The starting design was a 112-residue nanobody directed at a nucleoside diphosphate kinase regulator from an unclassified Brevundimonas. All structures and binding effects described here were computed, and none was measured in a laboratory.

Target: MSPRPKIYIGAADHDRLSRLVGDMPGAGVAGLLQQELDRAVVEPEGRPARGAPLYRWLHYVDGRSETPRRIQIVMPQDADIDAGKVSILSHVGAGLIGLAEGRTIAWTDPSGAERRLTLVRIEEPEDG

Starting nanobody: EVQLVESGGGLVQAGGSLRLSCVASGITIGGRLLAWYRQPPGNERDWVATILRSIITYADSVKGRFTVSRDNAKNTLYLQMNSLEPEDTATYYCWDNRNQIWGQGTLVTVSS

Here is the predicted structure of the unmutated complex.
């Protein structure tokens, strides 16, 4: 099993995500997100993102797949699967947040199956 | 069974170039998520580059100097390394995402 890579989260994102999960049970997806937030390297605002931030287009693969998916990780109220906007409170969102390009994160889901995500690309920032 | 075999490493002067090869057997490399990593002496493996279909990404430290390509007919992944620096000294590995398989590595030494 691969060790969990370091993750990098901007201070503003870390703060609002910590508030989001602070009132939730420590199991399931919320538990995964809490673990990731607890170990994250928190970066000052205004720097280029080293890890996948909220509201940025990302390319990733799930498990053994070679079919890249293009998504943004968003706060739950902004989720829209048809538009590629995936809630931070999903295994994909919680798994990818703060992950650097080329890195893989793995965990065991409640059924005992190994899950893993590999971040292929963080797109450059765009206007709007 | 899947095997990855790296080659092309050697001693090169700073500013020089090398092309590494990773020959795969037991898989076809077309369309697969493959990567190059490197391990400097006494350090952990660092990610260098990833290729998946038309998506190619590089670590910041190698952008503009290294180029990944593949030859499906030869079932071979390449890493073209230009403008080499002593900090590029490492054992270079290719990696297959689907099977989580590493090659044995090929040593690159860049002298000043």
């Amino acid at each position: 099993m691969s060790p969990r890579p370091k993750i990098y989260i901007g201070a503003a994102d870390h703060d609002r995500l910590s508030r989001l999960v602070g009132d939730m049970p420590g199991a399931g997806v919320a538990g995964l997100l809490q673990q990731e937030l607890d170990r994250a390297v928190v970066e000052p605002e205004g720097r280029p993102a080293r890890g996948a931030p909220l509201y940025r287009w990302l390319h990733y693969v799930d498990g053994r797949s070679e079919t890249p998916r293009r998504i943004q990780i968003v706060m739950p109220q902004d989720a829209d699967i048809d538009a590629g906007k995936v809630s931070i409170l999903s295994h994909v969102g919680a798994g990818l947040i703060g992950l650097a390009e080329g890195r893989t994160i793995a965990w065991t889901d409640p059924s005992g199956a190994e899950r893993r995500l590999t971040l292929v690309r963080i797109e450059e920032p765009e206007d709007g | 069974e899947v095997q990855l075999v790296e080659s092309g490493g050697g001693l090169v002067q700073a500013g020089g170039s090398l092309r590494l090869s990773c020959v795969a057997s037991g898989i076809t490399i077309g369309g697969r998520l493959l990567a190059w990593y490197r391990q400097p002496p006494g350090n952990e493996r660092d990610w260098v580059a990833t290729i998946l279909r038309s998506i190619i990404t590089y670590a910041d430290s190698v952008k503009g100097r290294f180029t990944v390509s593949r030859d499906n007919a030869k079932n071979t992944l390449y890493l073209q390394m230009n403008s080499l620096e002593p900090e590029d000294t490492a054992t270079y590995y290719c990696w297959d995402n689907r099977n989580q398989i590493w090659g044995q590595g090929t040593l690159v030494t860049v002298s000043s």

Residues are numbered sequentially along each chain rather than by an antibody scheme. The binder's CDR1 touched target V61 through L33, while framework Y37 and W47 met target E101 and G102, Y37 by a hydrogen bond to the G102 backbone. In CDR2, L52, R53, I55 and T57 lay across a patch that included target E66, P68 and V120. In CDR3, N97 hydrogen-bonded to target G63 and R116, R98 formed a salt bridge with target E66, and Q100 rested on target R116. Each mutant was made from, and compared with, the best design so far, called the reference.

Given L52F and R53W, predicted binding dropped. Binder L52 and R53 had both lain against target P68, and R53 had hydrogen-bonded to the target E66 backbone. The mutant had no reliable pose. Adjacent aromatic rings may have crowded the loop, but neither edit was tested alone.

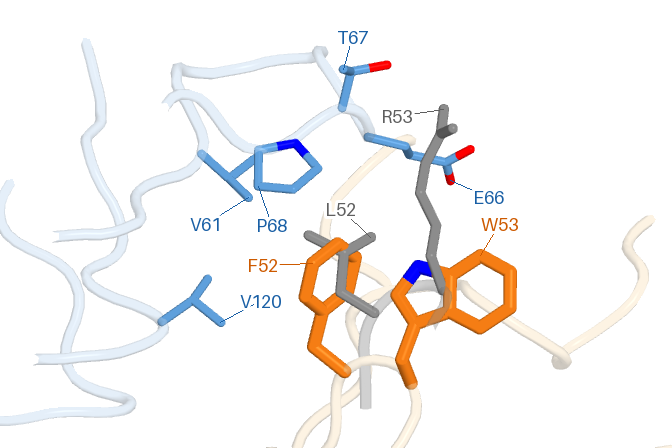
L52F and R53W near target V61, E66, P68 and V120, with old side chains gray, new ones orange and target residues blue. Throughout, dashed lines are the polar contacts of just the one model drawn; the text follows the consensus of the predictions, so the two can differ.

In the L33V variant, modelled recognition of the target was poorer. The leucine had touched target V61, and with valine the binder could not be placed with confidence. A shorter, β-branched side chain may not reach that hydrophobic spot.

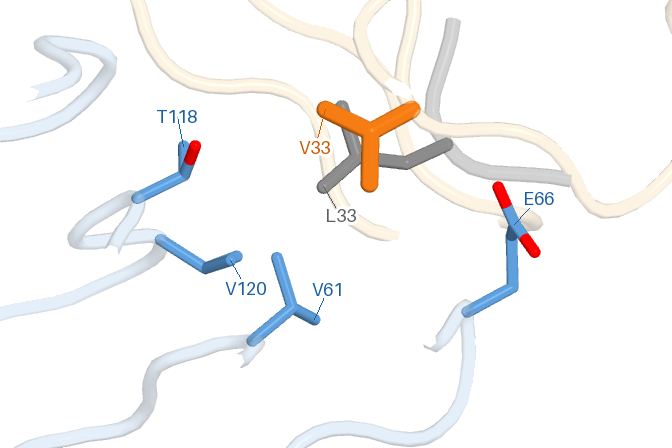
L33V near target V61, T118 and V120.

After N97F and Q100N, the predicted affinity was much higher. Binder F97 gave up the asparagine's side-chain hydrogen bonds but kept the backbone one to target R116, spreading its ring over target V61, D62, G63, T104, R116 and L117. N100 stayed on target R116 and added a hydrogen bond to target E114. Binder T50 took over from Y37 in bonding to the target G102 backbone, and L33 left target V61. Broader packing and the new polar contacts could each have helped. This mutant became the reference.

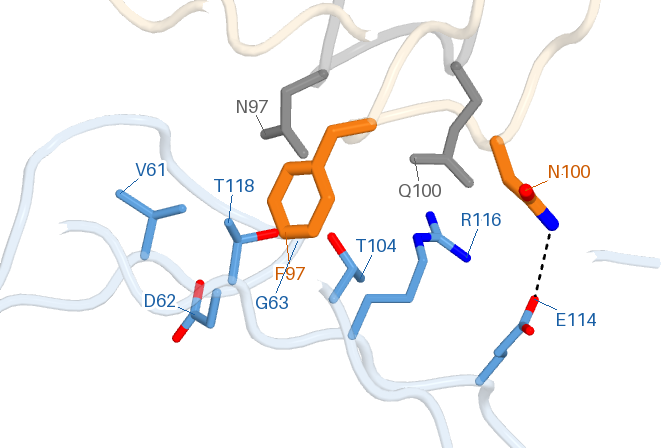
N97F and Q100N among target V61, G63, T104, E114 and R116.

F97M with N99G was predicted to weaken binding. Methionine kept the backbone bond to target R116 and reached target T118, but lost target D62 and T104. Binder N99 had only grazed target R116, and glycine made no lasting contact. A flexible chain may fill the site less well than a ring, or glycine may have loosened CDR3.

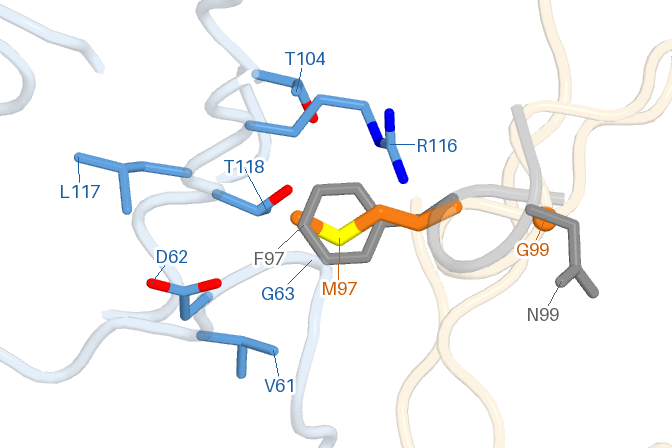
F97M and N99G beside target V61, D62, T104, R116 and T118.

T50L and N99E made the binder bind worse in the model. Leucine still touched target G102 but had no hydroxyl to bond with its backbone, and E99 found no stable partner. Binder W95 also slipped off target R116, and F97 off target T104. The missing hydrogen bond was a plausible cause.

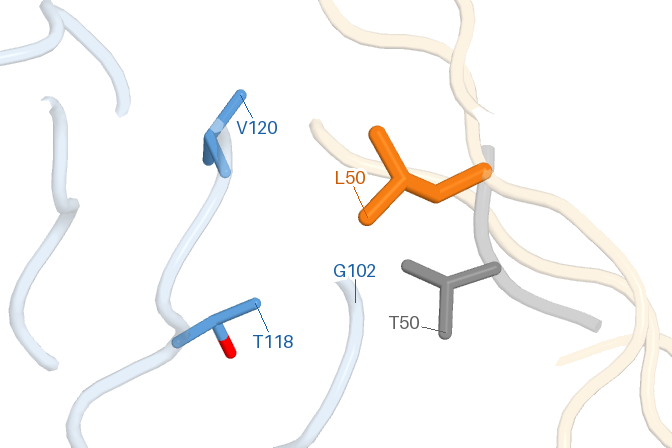
T50L near target G102, T118 and V120.

With G31W, computed binding fell sharply. Binder G31 had only brushed target E66, so contacts did not explain why no credible complex emerged. CDR1 may need glycine's backbone freedom or lack room for an indole.

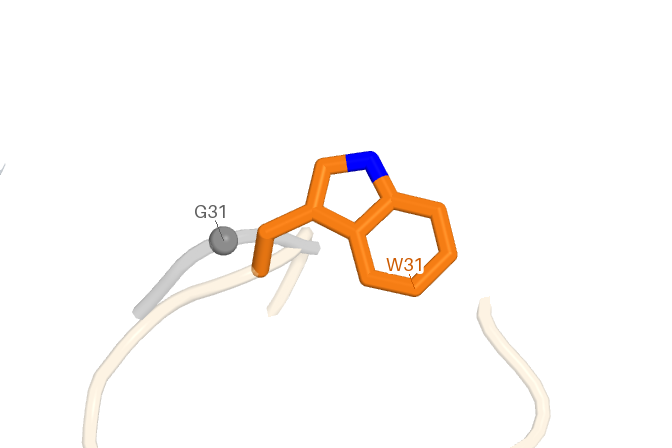
G31W, with no target residue close enough to be drawn.

In the W95S and N100Y variant, predicted recognition was far poorer, and the pose was uncertain. Binder W95 had covered target T104 and R116, while N100 had bonded to target E114. Serine removed a broad packing surface and tyrosine replaced a compact amide, so either could have been responsible.

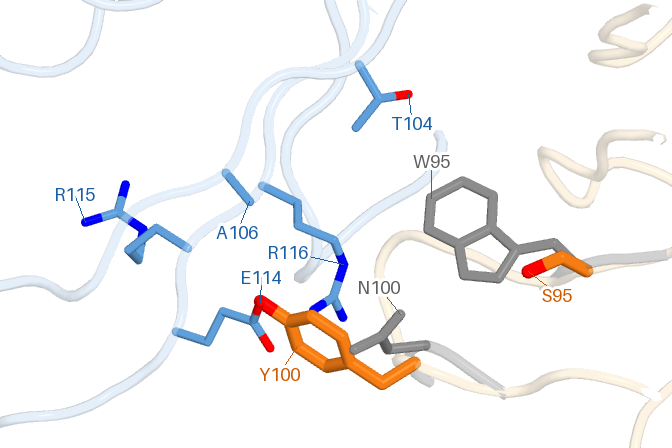
W95S and N100Y laid onto the reference pose, near target T104, E114 and R116.

After T50S and F97A, the expected affinity was much lower, with no dependable pose. Serine retained a hydroxyl that might serve target G102, but alanine could neither cover the patch from target V61 to L117 nor make asparagine's hydrogen bonds. That made F97A the likelier cause.

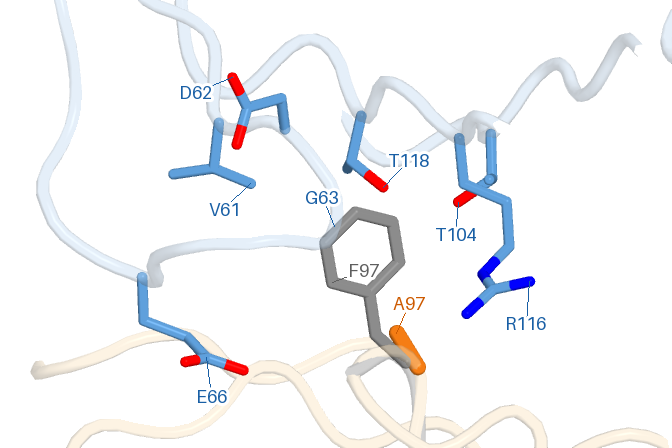
F97A laid onto the reference pose, facing target V61, G63, T104 and R116.

T50L with T57S was predicted to weaken binding greatly. Both threonines had touched target G102, and T57 also target E101. T50L had kept a pose when paired with N99E but did not here, so altering both neighbours of target G102 may have been too much.

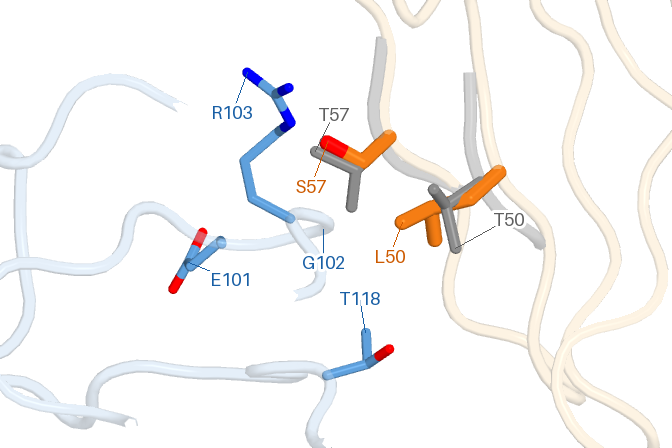
T50L and T57S laid onto the reference pose, near target E101, G102 and R103.

W95Q and F97A made the modelled binding far worse, leaving no trustworthy pose. Both binder rings had rested on target T104 and R116. Removing them together probably stripped CDR3 of its main packing surface.

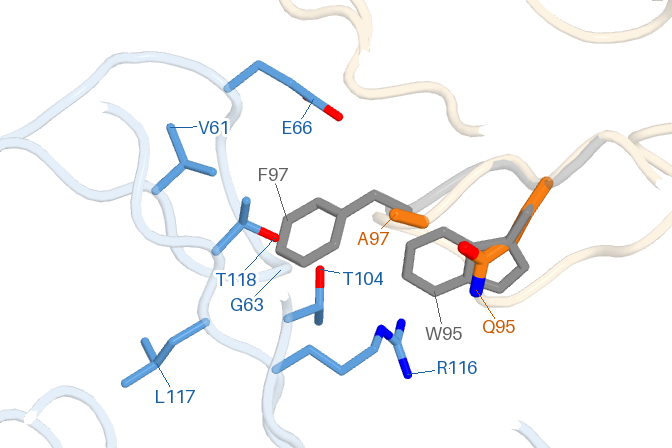
W95Q and F97A laid onto the reference pose, near target V61, T104 and R116.

Given F97H and N100Y, predicted binding dropped steeply, and no convincing complex formed. Histidine offered a smaller, more polar ring to the patch around target V61, while tyrosine replaced the amide that had bonded to target E114. N100Y had also fared badly with W95S, which made it suspect without isolating it.

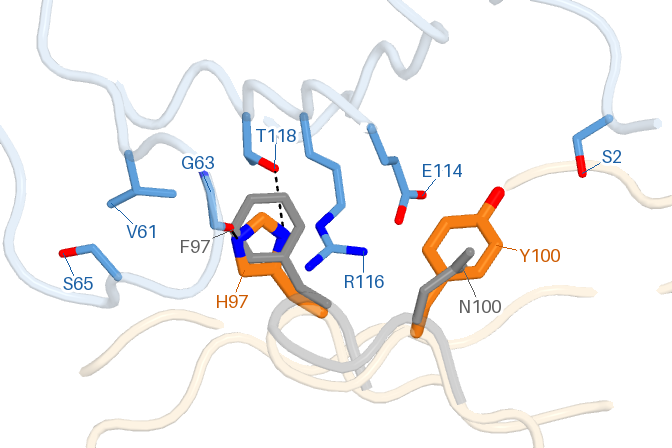
F97H and N100Y near target V61, G63, E114 and R116.

In the T50I and R98G variant, computed recognition was much poorer, and the binder's position was unresolved. Isoleucine could not make threonine's hydrogen bond to target G102. Glycine removed the salt bridge to target E66 and may have loosened the backbone that bonded to target R116.

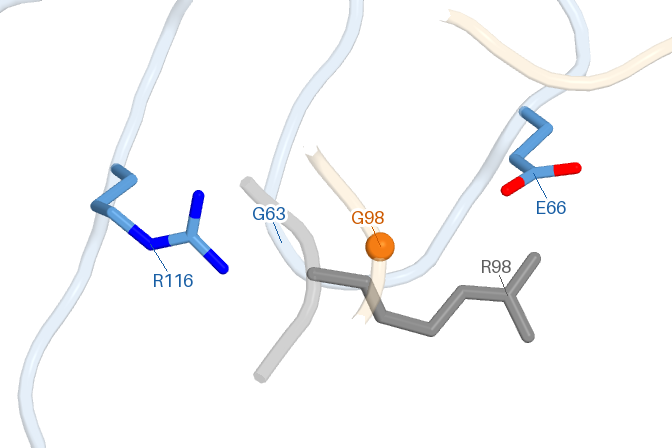
R98G near target G63, E66 and R116.

After R53E, the predicted affinity was higher. Binder R53 by now only skimmed target E66, and glutamate made no persistent contact. The contacts did not explain the gain, which may have come from loop conformation or overall charge. R53E was carried into the reference.

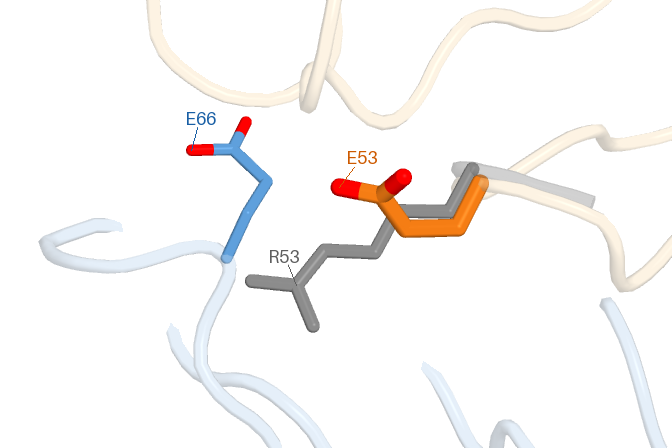
R53E near target E66.

L52F with T57S was predicted to strengthen binding. Where leucine had touched target E66 and V120, the ring lay on target V61, P68 and V120, a nonpolar patch well suited to it. Serine largely withdrew from target E101 and G102. Binder L33 regained target V61, and binder D96 no longer sat near the like-charged target E66. Each edit had appeared earlier in a losing pair, so context evidently mattered. Both entered the reference.

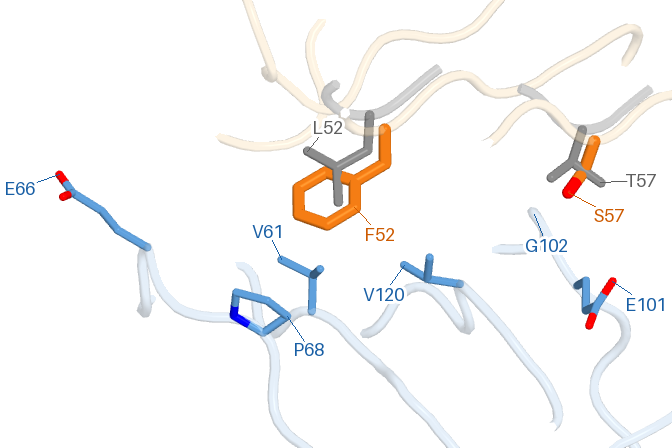
L52F and T57S near target V61, P68, E101, G102 and V120.

F97N left the binder binding about the same in the model. Asparagine exchanged the ring's broad packing for hydrogen bonds to target G63, E66 and R116, keeping the backbone bond to R116. Polar contacts apparently could stand in for the ring here, a caution against crediting the earlier gain to N97F alone. The reference kept F97.

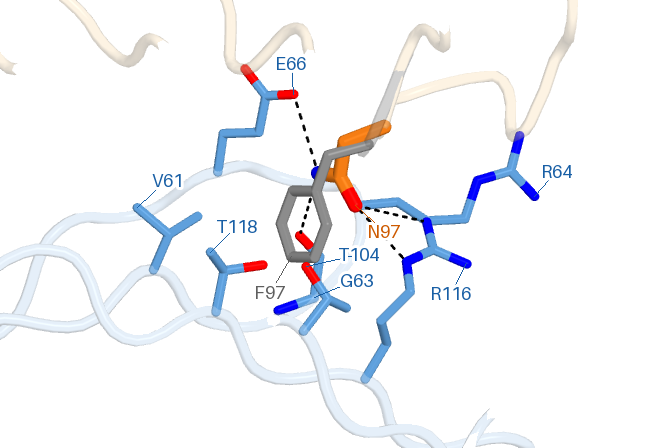
F97N among target V61, G63, E66 and R116.

Given I55L and N99S, predicted binding stayed roughly level. Leucine met target V120 as isoleucine had, and serine lost only a glancing touch on target R116. Both changes seemed tolerated, and neither was kept.

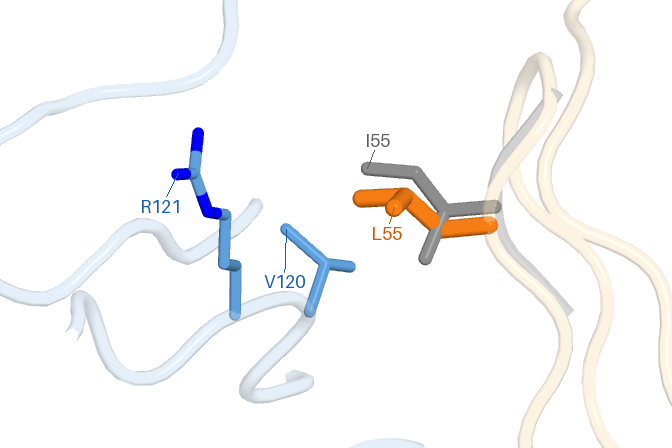
I55L beside target V120 and R121.

In the I55D and F97Y variant, modelled recognition was far poorer, with no reliable pose. Aspartate put a charge where isoleucine had met the hydrophobic target V120. Tyrosine added a hydroxyl to a ring already closely surrounded by target residues. Either might have been costly.

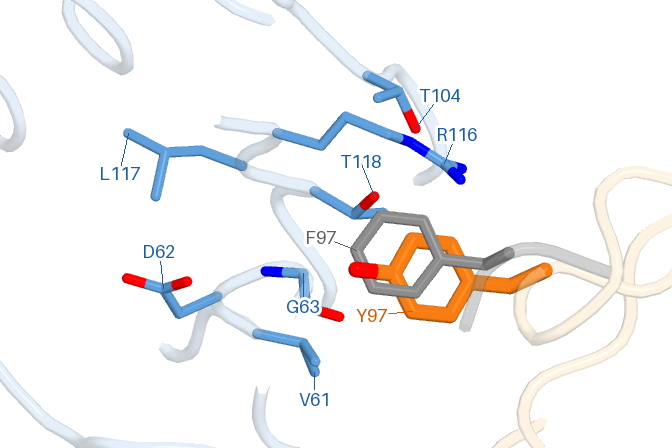
F97Y near target V61, D62, G63, T104 and R116.

After T50K alone, the expected affinity was much lower, and the binder could not be confidently placed. Threonine had fitted against target G102 and bonded to its backbone. A long, charged lysine probably could not be accommodated so close to the target's main chain.

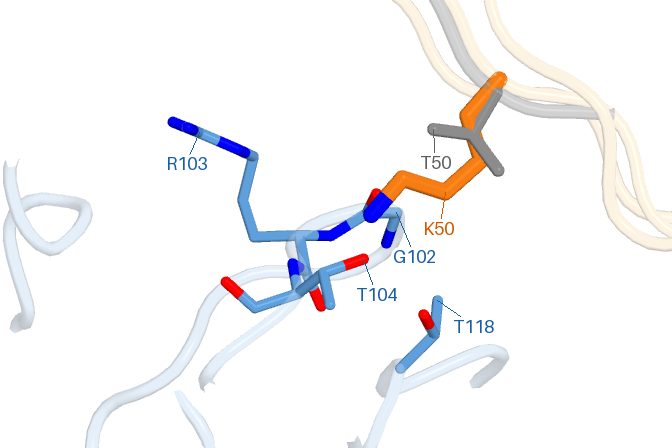
T50K laid onto the reference pose, near target G102, R103 and T104.

F52L with S57V was predicted to weaken binding. Leucine barely reached target V61, P68 and V120, although valine restored packing on target E101 and G102. Binder R98 lost its salt bridge, and D96 again approached target E66. This supported a role for the F52 ring, though S57V could have contributed.

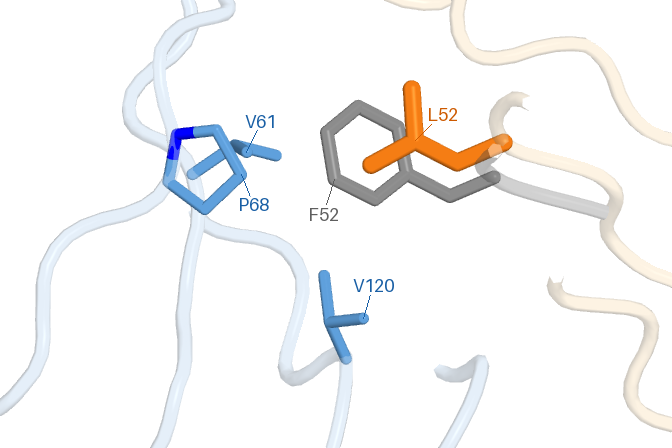
F52L facing target V61, P68 and V120.

The best design overall carried L52F, R53E, T57S, N97F and Q100N. It was predicted to bind far better than the start, with a confidently modelled interface.

Final nanobody: EVQLVESGGGLVQAGGSLRLSCVASGITIGGRLLAWYRQPPGNERDWVATIFESIISYADSVKGRFTVSRDNAKNTLYLQMNSLEPEDTATYYCWDFRNNIWGQGTLVTVSS

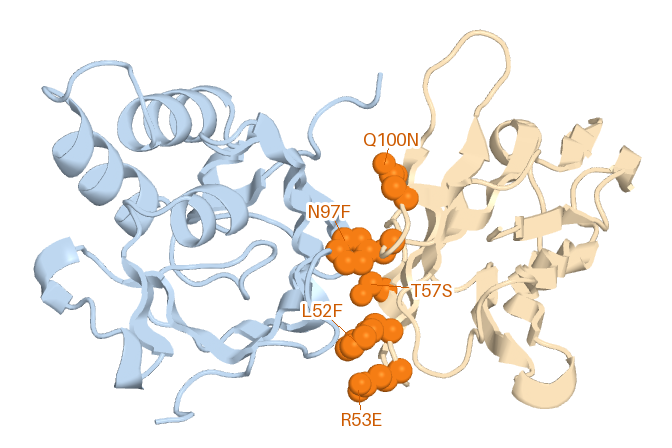
The whole final complex, with the target pale blue, the binder pale orange and side chains that differ from the start as orange spheres.

For this target, the predictions favored nonpolar cover of target V61, P68 and V120, supplied by binder L33, F52 and isoleucine or leucine at 55. In CDR3 they favored W95 on target T104, R98 paired with target E66, a compact N100 beside target R116, and backbone hydrogen bonds from 97 and 98 to that arginine. Position 97 could hold either a packing phenylalanine or a hydrogen-bonding asparagine. Target G102 was best met by the small hydroxyl-bearing side chain of binder T50, next to framework W47, while binder D60 added a salt bridge to target R50. At binder position 53, glutamate was preferred to arginine despite making no steady contact.

The clearest things to avoid, each predicted to hurt on its own, were tryptophan at binder position 31, valine at 33 and lysine at 50. Less certainly, since they came only in pairs, the predictions disfavored leucine or isoleucine at 50, aspartate at 55, smaller residues at 95, alanine, methionine, histidine or tyrosine at 97, glycine at 98 and tyrosine at 100.